# Side-chain swaps in an antibody against a DUF2493 domain-containing protein

Target, a DUF2493 domain-containing protein: MKVGIVGGDSSYINIVDEILDKLIKDSGVYLFTMFSAGIKGSIHTEPSLAQQYSALRGIPCVRKEYTSLDKLIQGICKEVDYLIILNDKSQPIKRLFMSYKQTGKHGSIIEI

Starting antibody Fv (heavy chain H: and light chain L:, each numbered sequentially): VH: QVQLQQPGAELVKPGASVKLSCKASGYDLTDSFIHWVKQRPGHGLEWIGEISMNYGRTNYNEKIQKKATLTADKSSSTAFMQLSSLTSEDSAVYYCARLDAELYFDVWGAGTTVTVSS VL: DILLTQSPAILSVSPGERVSFSCRASQSVFKNLHWYQQRTNGSPRLLIKYATELESGIPSRFSGSGSGTDFTLSINSVESEDIANYYCQQQILFTVTFGSGTKLEIK

Predicted structure:
């Protein structure tokens, strides 16, 4: 089971932990891989929230880089089985949410 | 400005089916989901499910007995809900409502009153 | 599934009084809770979004507070036009849940 996280920053790690603890409890799925996505050439001052959660809990993480926002959205929709969206109400996040909902897959969306 | 148009009433016999319509008007339908909500007389609001207007993908409330089948006709901007094997428990007002990228319902139809009567 | 429990089922108050509506979630919904008004024979109308944000065109006597599991809708001075049913709603797991509702009556 691949779990993606988009939006937010390290200050939301406890919210992610709460969501994933509940997901494990409700689904009984104990084995999953974090999925981290980025845009090629982007400068980041810290690891993604998915990478940080992977380090916190000792969970494997797969990272993929995409050439555009459109390809990142398509990649997340293809690779991810459960998506956590930390909603900052930005257009990239809104586009991802609506595209991901079209897949019929499960996830969580949290206002930040 | 988005508006959702629903017929006012449908009278049906037990055991029959009915197909309710929800016609959307306005510009921003491309990524819209139309949601359906049931309200029995004297009762609260019950979410039935949602459908993508552009792609026809559906998500249903798993906690209730499935009575509804959602479809969409993109060319007419109309969502449909077919209710099957009707009983008196299905007598209710059925609303359609819009949820876009926001997490709340900002546009509601006027509702269709379905009466299941012998 | 996330259960939204509203209390009380009926509020009876005098005009001009402050009234508060309670909504409790069975698990944290963070700030993802919305409030609706439904007058008799009317469609639901959005009042408050994201627990605290007043919807455009809604009178300033309405306000919302809370986060996590405990949420409150308040009317600081009830008017006769506020006679209605009030519902809370969430969808953080992509599925929609409505609260059981609270009916506001004027004595």
């Amino acid at each position: 089971m691949k779990v993606g996280i988009v939006g937010g920053d390290s200050s939301y790690i406890n919210i992610v932990d709460e969501i994933l603890d509940k997901l494990i409890k409700d689904s009984g799925v104990y084995l999953f891989t974090m999925f981290s996505a980025g845009i090629k050439g982007s400068i980041h001052t810290e690891p993604s929230l998915a990478q940080q959660y992977s380090a916190l809990r000792g969970i494997p993480c797969v990272r993929k880089e995409y050439t555009s926002l459109d390809k990142l959205i398509q990649g997340i929709c293809k690779e991810v089985d459960y998506l956590i969206i930390l909603n900052d109400k930005s257009q990239p996040i809104k586009r991802l949410f609506m595209s991901y909902k079209q897949t019929g897959k499960h996830g969580s969306i949290i206002e930040i | 400005q988005v508006q959702l148009q629903q017929p006012g009433a449908e009278l049906v016999k037990p055991g029959a089916s009915v197909k309710l319509s929800c016609k959307a008007s306005g510009y921003d339908l491309t990524d819209s989901f139309i949601h359906w909500v049931k309200q029995r007389p004297g009762h609260g609001l019950e979410w039935i499910g949602e459908i993508s207007m552009n792609y026809g993908r559906t998500n249903y409330n798993e906690k209730i007995q499935k009575k509804a089948t959602l479809t969409a006709d993109k060319s007419s901007s109309t969502a449909f809900m077919q209710l099957s094997s009707l009983t008196s428990e299905d007598s209710a007002v059925y609303y359609c409502a819009r949820l876009d990228a926001e997490l709340y319902f900002d546009v509601w139809g006027a509702g269709t009153t379905v009466t299941v009567s012998s | 599934d996330i259960l939204l429990t509203q209390s009380p089922a009926i509020l009876s108050v005098s005009p001009g009084e402050r009234v508060s509506f309670s909504c409790r979630a069975s698990q944290s919904v963070f700030k993802n809770l919305h409030w609706y008004q439904q007058r008799t024979n009317g469609s639901p109308r959005l009042l408050i979004k994201y627990a605290t944000e007043l919807e455009s065109g809604i009178p300033s006597r309405f306000s919302g507070s809370g986060s996590g599991t405990d949420f409150t809708l308040s009317i600081n001075s009830v008017e006769s036009e506020d006679i209605a049913n009030y519902y809370c709603q969430q969808q953080i797991l992509f599925t929609v849940t409505f609260g059981s509702g609270t009916k506001l009556e004027i004595k």

All structures and binding outcomes here come from computation, not measurement.

## Trial 1: H:glutamate 50 to tyrosine

Does swapping H:glutamate 50 to tyrosine give tighter binding than the current lead, here the starting design?

Prediction: No, binding is far weaker. H:Glu50, in CDR-H2, forms a salt bridge with target Lys101. Tyrosine is bulkier and uncharged, and the variant cannot be placed reliably on the target. Losing the charge pair is a plausible cause. Glutamate stays.

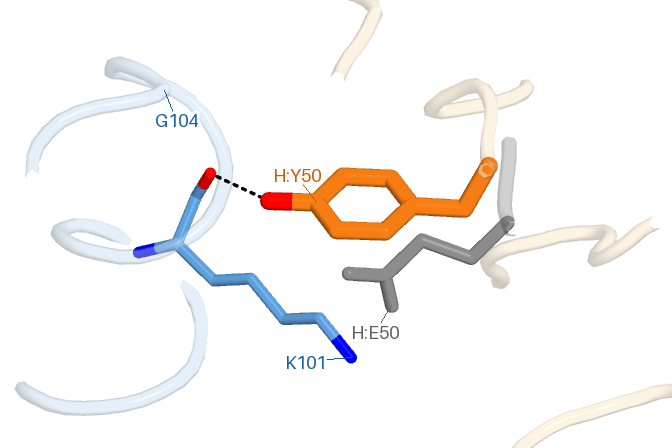
H:glutamate 50 to tyrosine beside target Lys101 and Gly104, with the old side chain gray, the new one orange and target residues blue. These views use one predicted model apiece and draw its polar contacts as dashes; a bond that most other predictions lack is treated as absent in the text.

## Trial 2: L:leucine 93 to phenylalanine

Would swapping L:leucine 93 to phenylalanine loosen the binder's grip?

Prediction: No, its grip tightens. In CDR-L3, leucine only grazes target Tyr82, Gly107 and Ser108, whereas phenylalanine settles against Lys22 and Ser108. The ring seems to fill spare room, outweighing contacts lost at H:Arg57 and L:Asn32. This variant becomes the current lead.

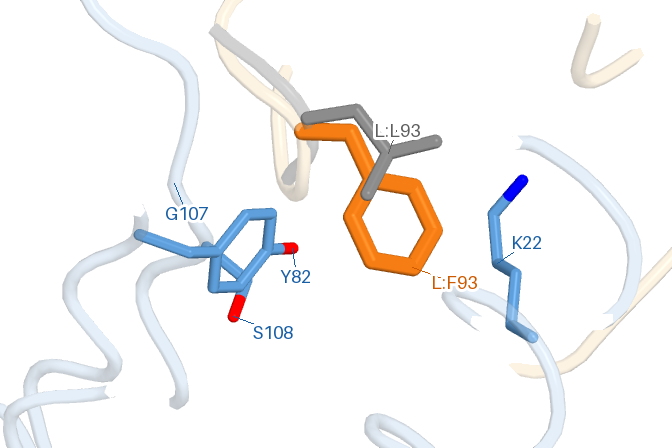
L:leucine 93 to phenylalanine, with target Lys22, Tyr82, Gly107 and Ser108.

## Trial 3: H:arginine 57 to glycine

What is the call on H:arginine 57 to glycine: keep, cut or indifferent?

Prediction: Cut; binding worsens. This CDR-H2 arginine hydrogen-bonds to the backbone of target Gln102 and rests on Thr103 and Gly104. Glycine, with no side chain, hardly reaches Gln102. A hydrogen bond gained at L:Asn32 apparently cannot make up for the lost reach.

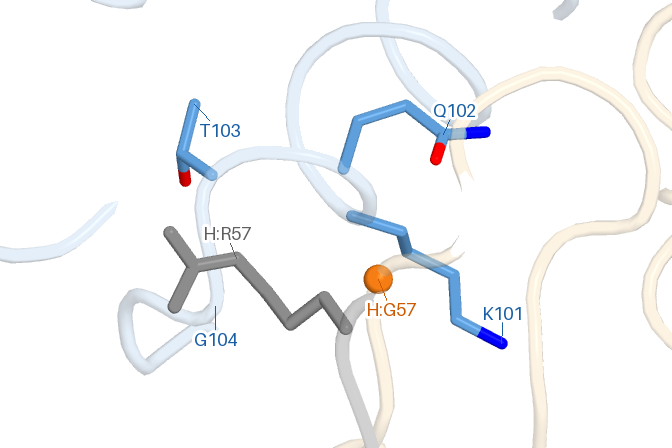
H:arginine 57 to glycine, with target Lys101, Gln102, Thr103 and Gly104.

## Trial 4: L:glutamate 53 to tyrosine

Does swapping L:glutamate 53 to tyrosine strengthen or weaken the complex?

Prediction: It does neither. The CDR-L2 glutamate pairs with target Lys89, while tyrosine finds no lasting contact. This salt bridge seems to contribute little, as is common when water competes for both charges. The current lead is unchanged.

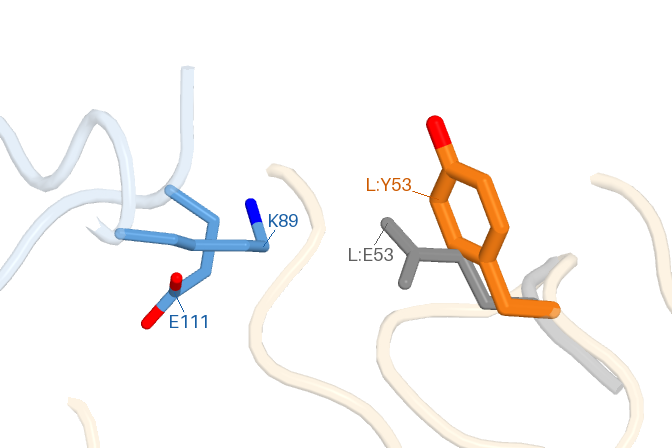
L:glutamate 53 to tyrosine, with target Lys89 and Glu111.

## Trial 5: H:phenylalanine 33 to tyrosine

Would the binder bind better or worse after swapping H:phenylalanine 33 to tyrosine?

Prediction: Worse. Both rings, in CDR-H1, lie against target Met98, Lys101 and Gln102, and tyrosine adds hydrogen bonding to Gln102 and its backbone. Contacts also appear elsewhere, so the contacts alone do not explain the decline. Burying a hydroxyl may cost more than it returns. The swap is dropped.

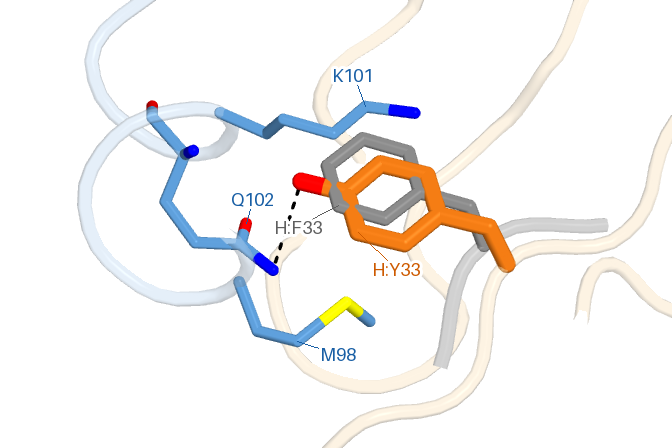
H:phenylalanine 33 to tyrosine, with target Met98, Lys101 and Gln102.

## Trial 6: L:phenylalanine 93 to tryptophan

Suppose someone swaps L:phenylalanine 93 to tryptophan. Is that an upgrade for binding?

Prediction: No, a large downgrade. Tryptophan keeps target Lys22 and Ser108 and extends to Tyr82 and Gly107, but neighbouring L:Phe94 loses Ser108 and L:Lys31 loses Glu111. The site probably has room for a phenyl ring, while the larger indole displaces its neighbours. Phenylalanine stays.

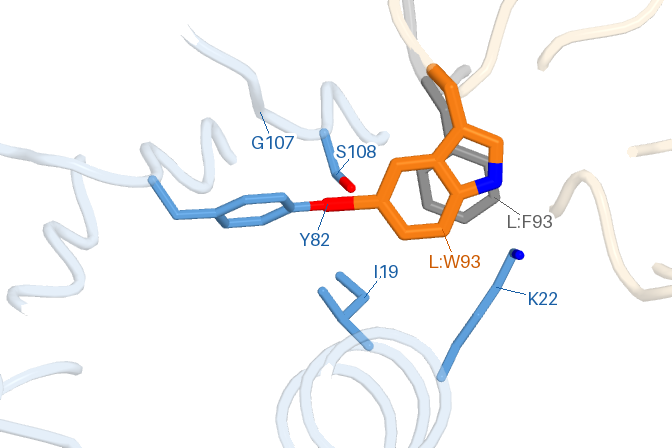
L:phenylalanine 93 to tryptophan, with target Ile19, Lys22, Tyr82, Gly107 and Ser108.

## Trial 7: H:glutamate 102 to leucine

Does the H:glutamate 102 to leucine variant bind more tightly than the current lead?

Prediction: No, binding is weaker. This CDR-H3 glutamate lies along target Lys94 and forms a salt bridge with it. Leucine touches both Lys89 and Lys94 but offers neither a countercharge. Other contacts shift too, though the missing acid is the simplest explanation. Glutamate stays.

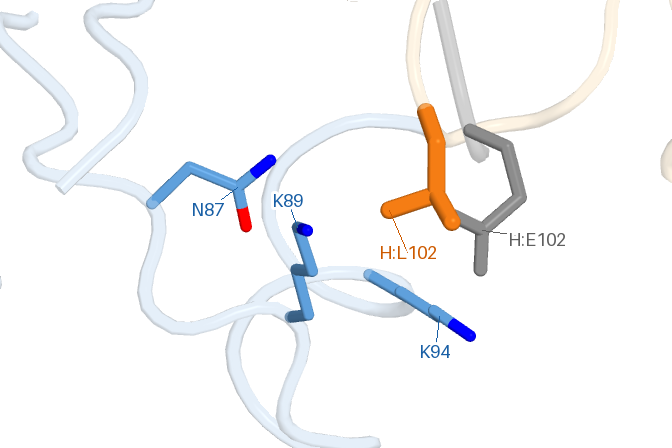
H:glutamate 102 to leucine, with target Asn87, Lys89 and Lys94.

## Trial 8: L:phenylalanine 94 to tyrosine

Would the binder lose grip with L:phenylalanine 94 to tyrosine?

Prediction: Yes, its grip loosens greatly. The CDR-L3 phenylalanine nestles among target Phe97, Tyr100 and the stretch from His106 to Ile109. Tyrosine keeps only His106 of these, moving toward Lys101 and Lys105 and hydrogen-bonding to the Lys105 backbone. The largely nonpolar site seems unable to accommodate the hydroxyl. The swap is dropped.

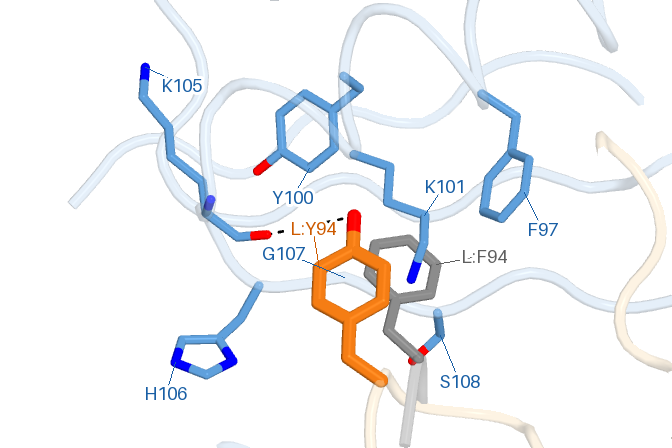
L:phenylalanine 94 to tyrosine, with target Phe97, Tyr100, Lys101 and Lys105 through Ser108.

## Trial 9: H:phenylalanine 33 to glycine

Keep, cut or indifferent: how does H:phenylalanine 33 to glycine fare?

Prediction: Cut; binding worsens sharply. Glycine retains none of the ring's steady contact with target Met98, Lys101 and Gln102, and H:Ser52 loses its hydrogen bond to Gln102. Removing the side chain probably leaves a gap against this target helix.

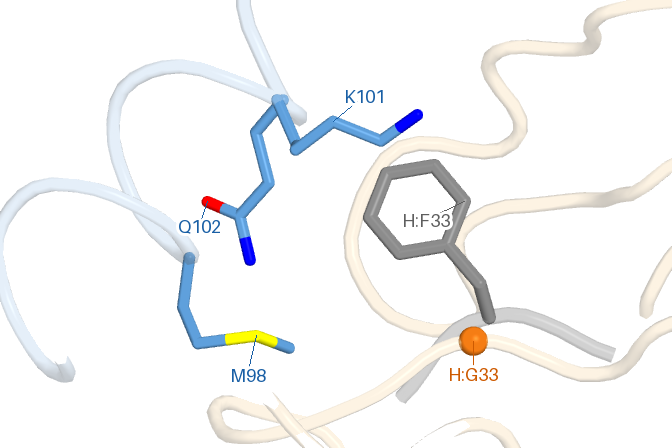
H:phenylalanine 33 to glycine, with target Met98, Lys101 and Gln102.

## Trial 10: H:phenylalanine 33 to isoleucine

Is the complex strengthened or weakened by H:phenylalanine 33 to isoleucine?

Prediction: Strengthened. Isoleucine gives up target Met98 but still covers Lys101 and Gln102. H:Ser52 now packs against Gln102 and bonds to its backbone, and the H:Asn54 backbone also bonds to Gln102, although L:Gln27 stops resting on Lys22. A compact nonpolar side chain may let the loops close around Gln102. This variant becomes the current lead.

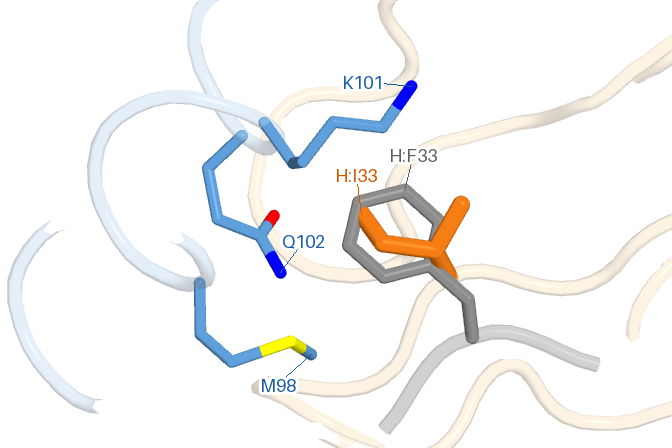
H:phenylalanine 33 to isoleucine, with target Met98, Lys101 and Gln102.

## Trial 11: H:isoleucine 33 to aspartate

Is binding better or worse after swapping H:isoleucine 33 to aspartate?

Prediction: Far worse. Aspartate trades packing against target Lys101 and Gln102 for a salt bridge with Lys101. H:Asp31 and H:Ser52 lose hydrogen bonds to Gln102, though H:Arg57 gains one. The charge pair appears a poor substitute for nonpolar cover. Isoleucine stays.

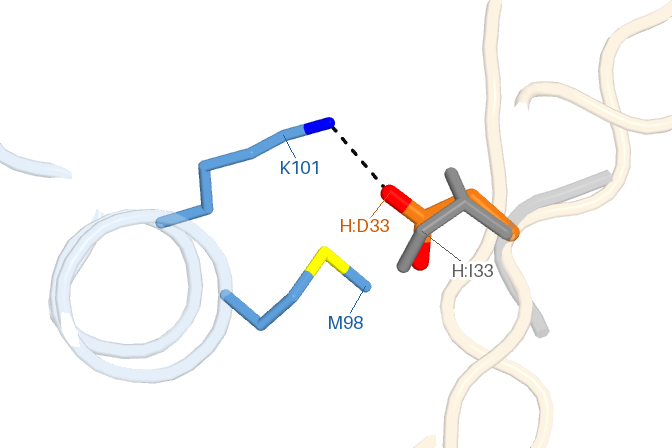
H:isoleucine 33 to aspartate, with target Met98 and Lys101 and the old binder laid onto the new pose.

## Trial 12: H:serine 52 to glycine

Would swapping H:serine 52 to glycine be an upgrade for binding?

Prediction: Yes, an upgrade. The CDR-H2 serine presses against target Gln102 and hydrogen-bonds to its backbone. Glycine only brushes Gln102, but the adjacent H:Met53 backbone gains a hydrogen bond to it. Clearing the side chain may let the loop's main chain approach more closely. This variant becomes the current lead.

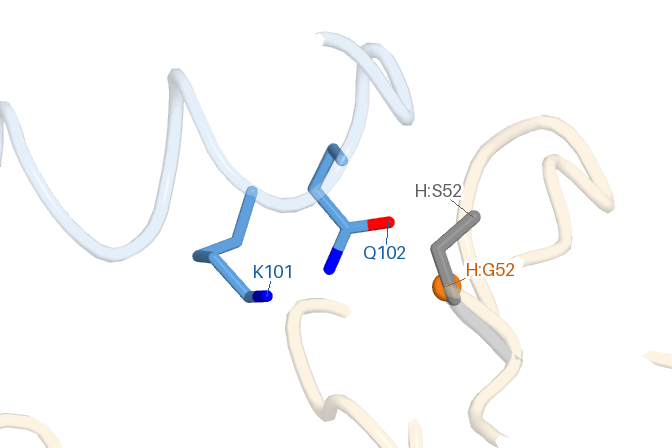
H:serine 52 to glycine, with target Lys101 and Gln102.

## Trial 13: H:leucine 103 to valine

Does H:leucine 103 to valine give tighter binding than the current lead?

Prediction: No, binding is essentially unchanged. Both CDR-H3 side chains sit against target Phe97 and Ile109, so this hydrophobic patch seems to accept either. H:Ala101 and H:Glu102 lose packing against Met98 and Lys94, respectively, with little apparent cost. Leucine stays.

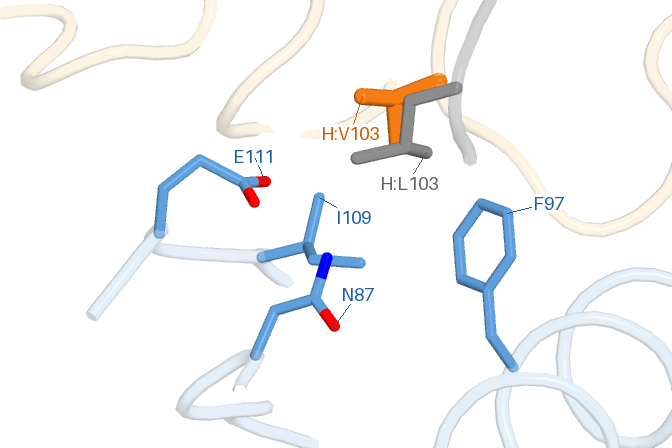
H:leucine 103 to valine, with target Asn87, Phe97, Ile109 and Glu111.

## Trial 14: H:isoleucine 33 to aspartate, with H:Gly52

With H:Gly52 now in place, would H:isoleucine 33 to aspartate loosen the grip?

Prediction: Yes, it loosens greatly. Isoleucine covers target Lys101 and Gln102, while the aspartate variant yields no trustworthy bound arrangement, so its contacts cannot be read. The result again suggests that this position needs nonpolar packing. Isoleucine stays.

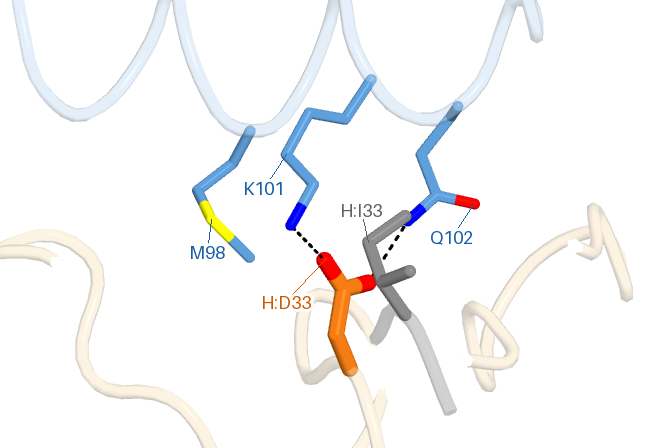
H:isoleucine 33 to aspartate, with target Met98, Lys101 and Gln102.

## Trial 15: H:glycine 52 to aspartate

Is H:glycine 52 to aspartate one to keep, cut or treat with indifference?

Prediction: Cut; binding worsens sharply. Like glycine, aspartate hardly meets target Gln102. However, the backbones of H:Asp31 and H:Ser32 lose their hydrogen bonds to Gln102, and H:Ile33 slips off it, despite new backbone bonds to the target from H:Arg57. The added bulk and charge probably disturb the fit around Gln102.

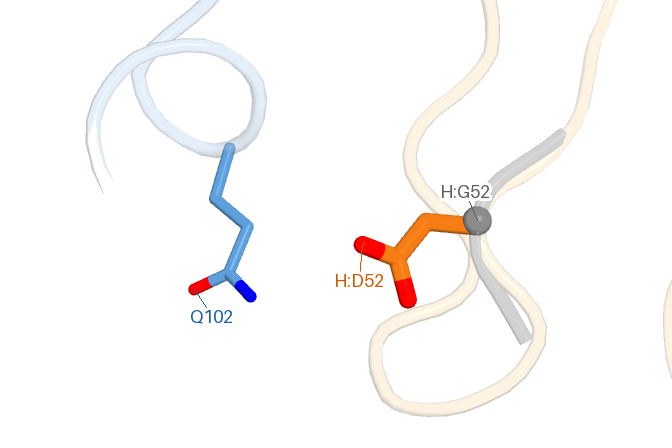
H:glycine 52 to aspartate, with target Gln102 and the old binder laid onto the new pose.

## Trial 16: H:arginine 57 to aspartate

Does swapping H:arginine 57 to aspartate strengthen or weaken the complex?

Prediction: It weakens it. In the current lead, arginine rests on target Thr103, and so does aspartate, leaving no contact change to explain the result. Since glycine also falls short, arginine's length or positive charge may matter. Arginine stays.

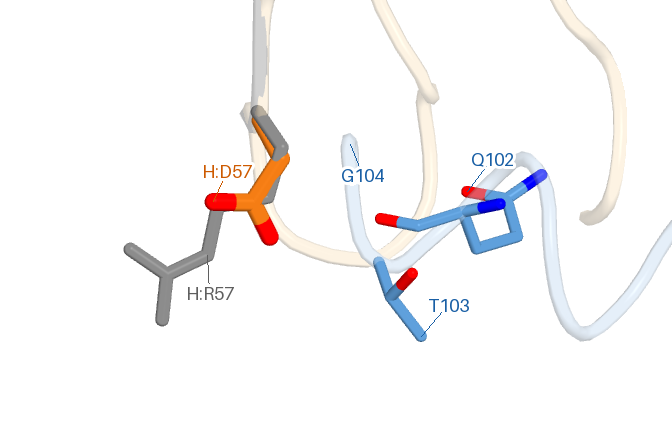
H:arginine 57 to aspartate, with target Gln102, Thr103 and Gly104.

## Trial 17: H:alanine 101 to serine

Would binding be better or worse with H:alanine 101 to serine?

Prediction: Neither, it should be similar. The CDR-H3 alanine touches target Lys94 and Met98, and serine keeps only Met98. A small side chain seems sufficient here, with or without a hydroxyl. Alanine stays.

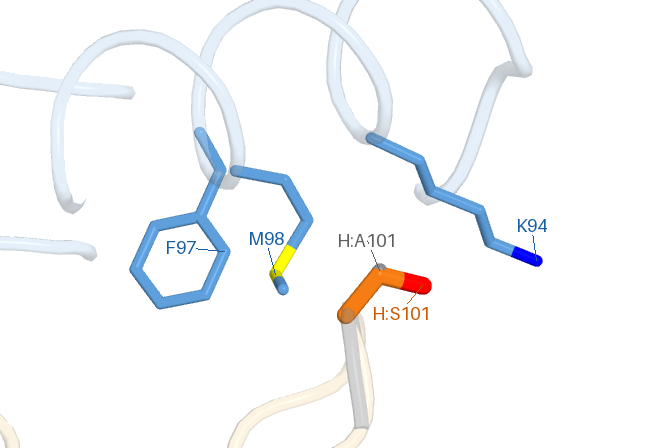
H:alanine 101 to serine, with target Lys94, Phe97 and Met98.

## Trial 18: H:glycine 52 to valine

Suppose H:glycine 52 to valine goes in. Is that an upgrade for binding?

Prediction: No, a large downgrade. Valine packs against target Lys101 and Gln102, which glycine cannot do, but H:Asp31, H:Ser32 and H:Ile33 all lose their hold on Gln102. Aspartate causes the same losses, which points to crowding more than charge. Glycine stays.

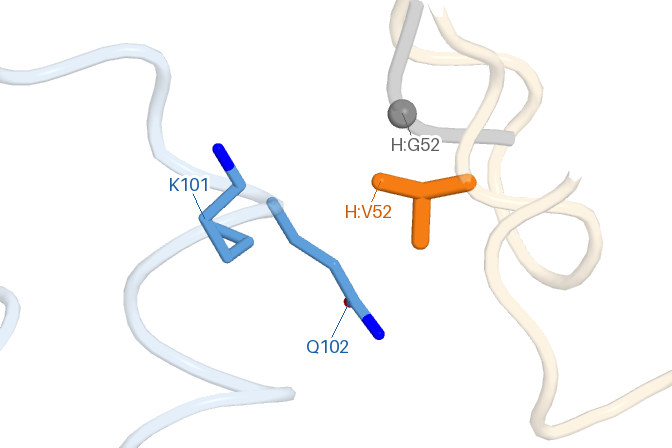
H:glycine 52 to valine, with target Lys101 and Gln102.

## The best design and what this target wants

The best design carries L:leucine 93 to phenylalanine, H:phenylalanine 33 to isoleucine and H:serine 52 to glycine. It is predicted to bind far better than the start, with a confidently modelled interface.

Final sequence: VH: QVQLQQPGAELVKPGASVKLSCKASGYDLTDSIIHWVKQRPGHGLEWIGEIGMNYGRTNYNEKIQKKATLTADKSSSTAFMQLSSLTSEDSAVYYCARLDAELYFDVWGAGTTVTVSS VL: DILLTQSPAILSVSPGERVSFSCRASQSVFKNLHWYQQRTNGSPRLLIKYATELESGIPSRFSGSGSGTDFTLSINSVESEDIANYYCQQQIFFTVTFGSGTKLEIK

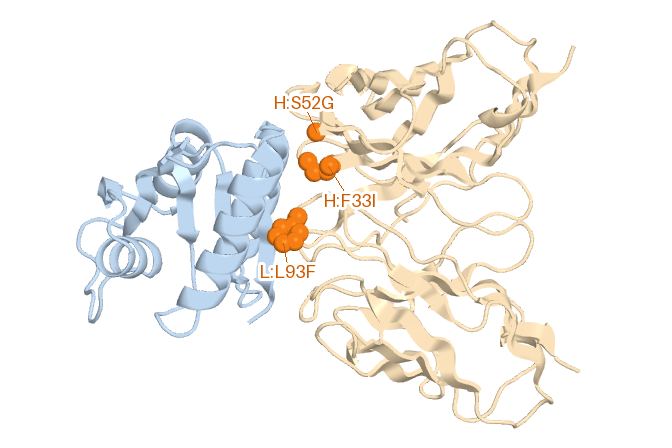
The whole final complex, with the target pale blue, the binder pale orange and side chains that differ from the start as orange spheres.

Around target Gln102, the predictions favor a close fit, with hydrogen bonds from the backbones of H:Asp31, H:Ser32, H:Met53 and H:Asn54. That fit appears to work best with compact, nonpolar isoleucine at H:33 and glycine at H:52. Arginine is preferred at H:57, beside target Thr103.

On the light chain, they favor phenylalanine at both L:93, against target Lys22 and Ser108, and L:94, among target Phe97, Tyr100 and His106 through Ile109. Acids are favored at H:50 and H:102, facing target Lys101 and Lys94, whereas the salt bridge from L:Glu53 seems dispensable. H:101 tolerates alanine or serine, and H:103 leucine or valine.

The predictions argue against tyrosine at H:33 or L:94, tryptophan at L:93, glycine or aspartate at H:33 or H:57, and aspartate or valine at H:52. They do not favor an added contact when it comes at the expense of the fit around it.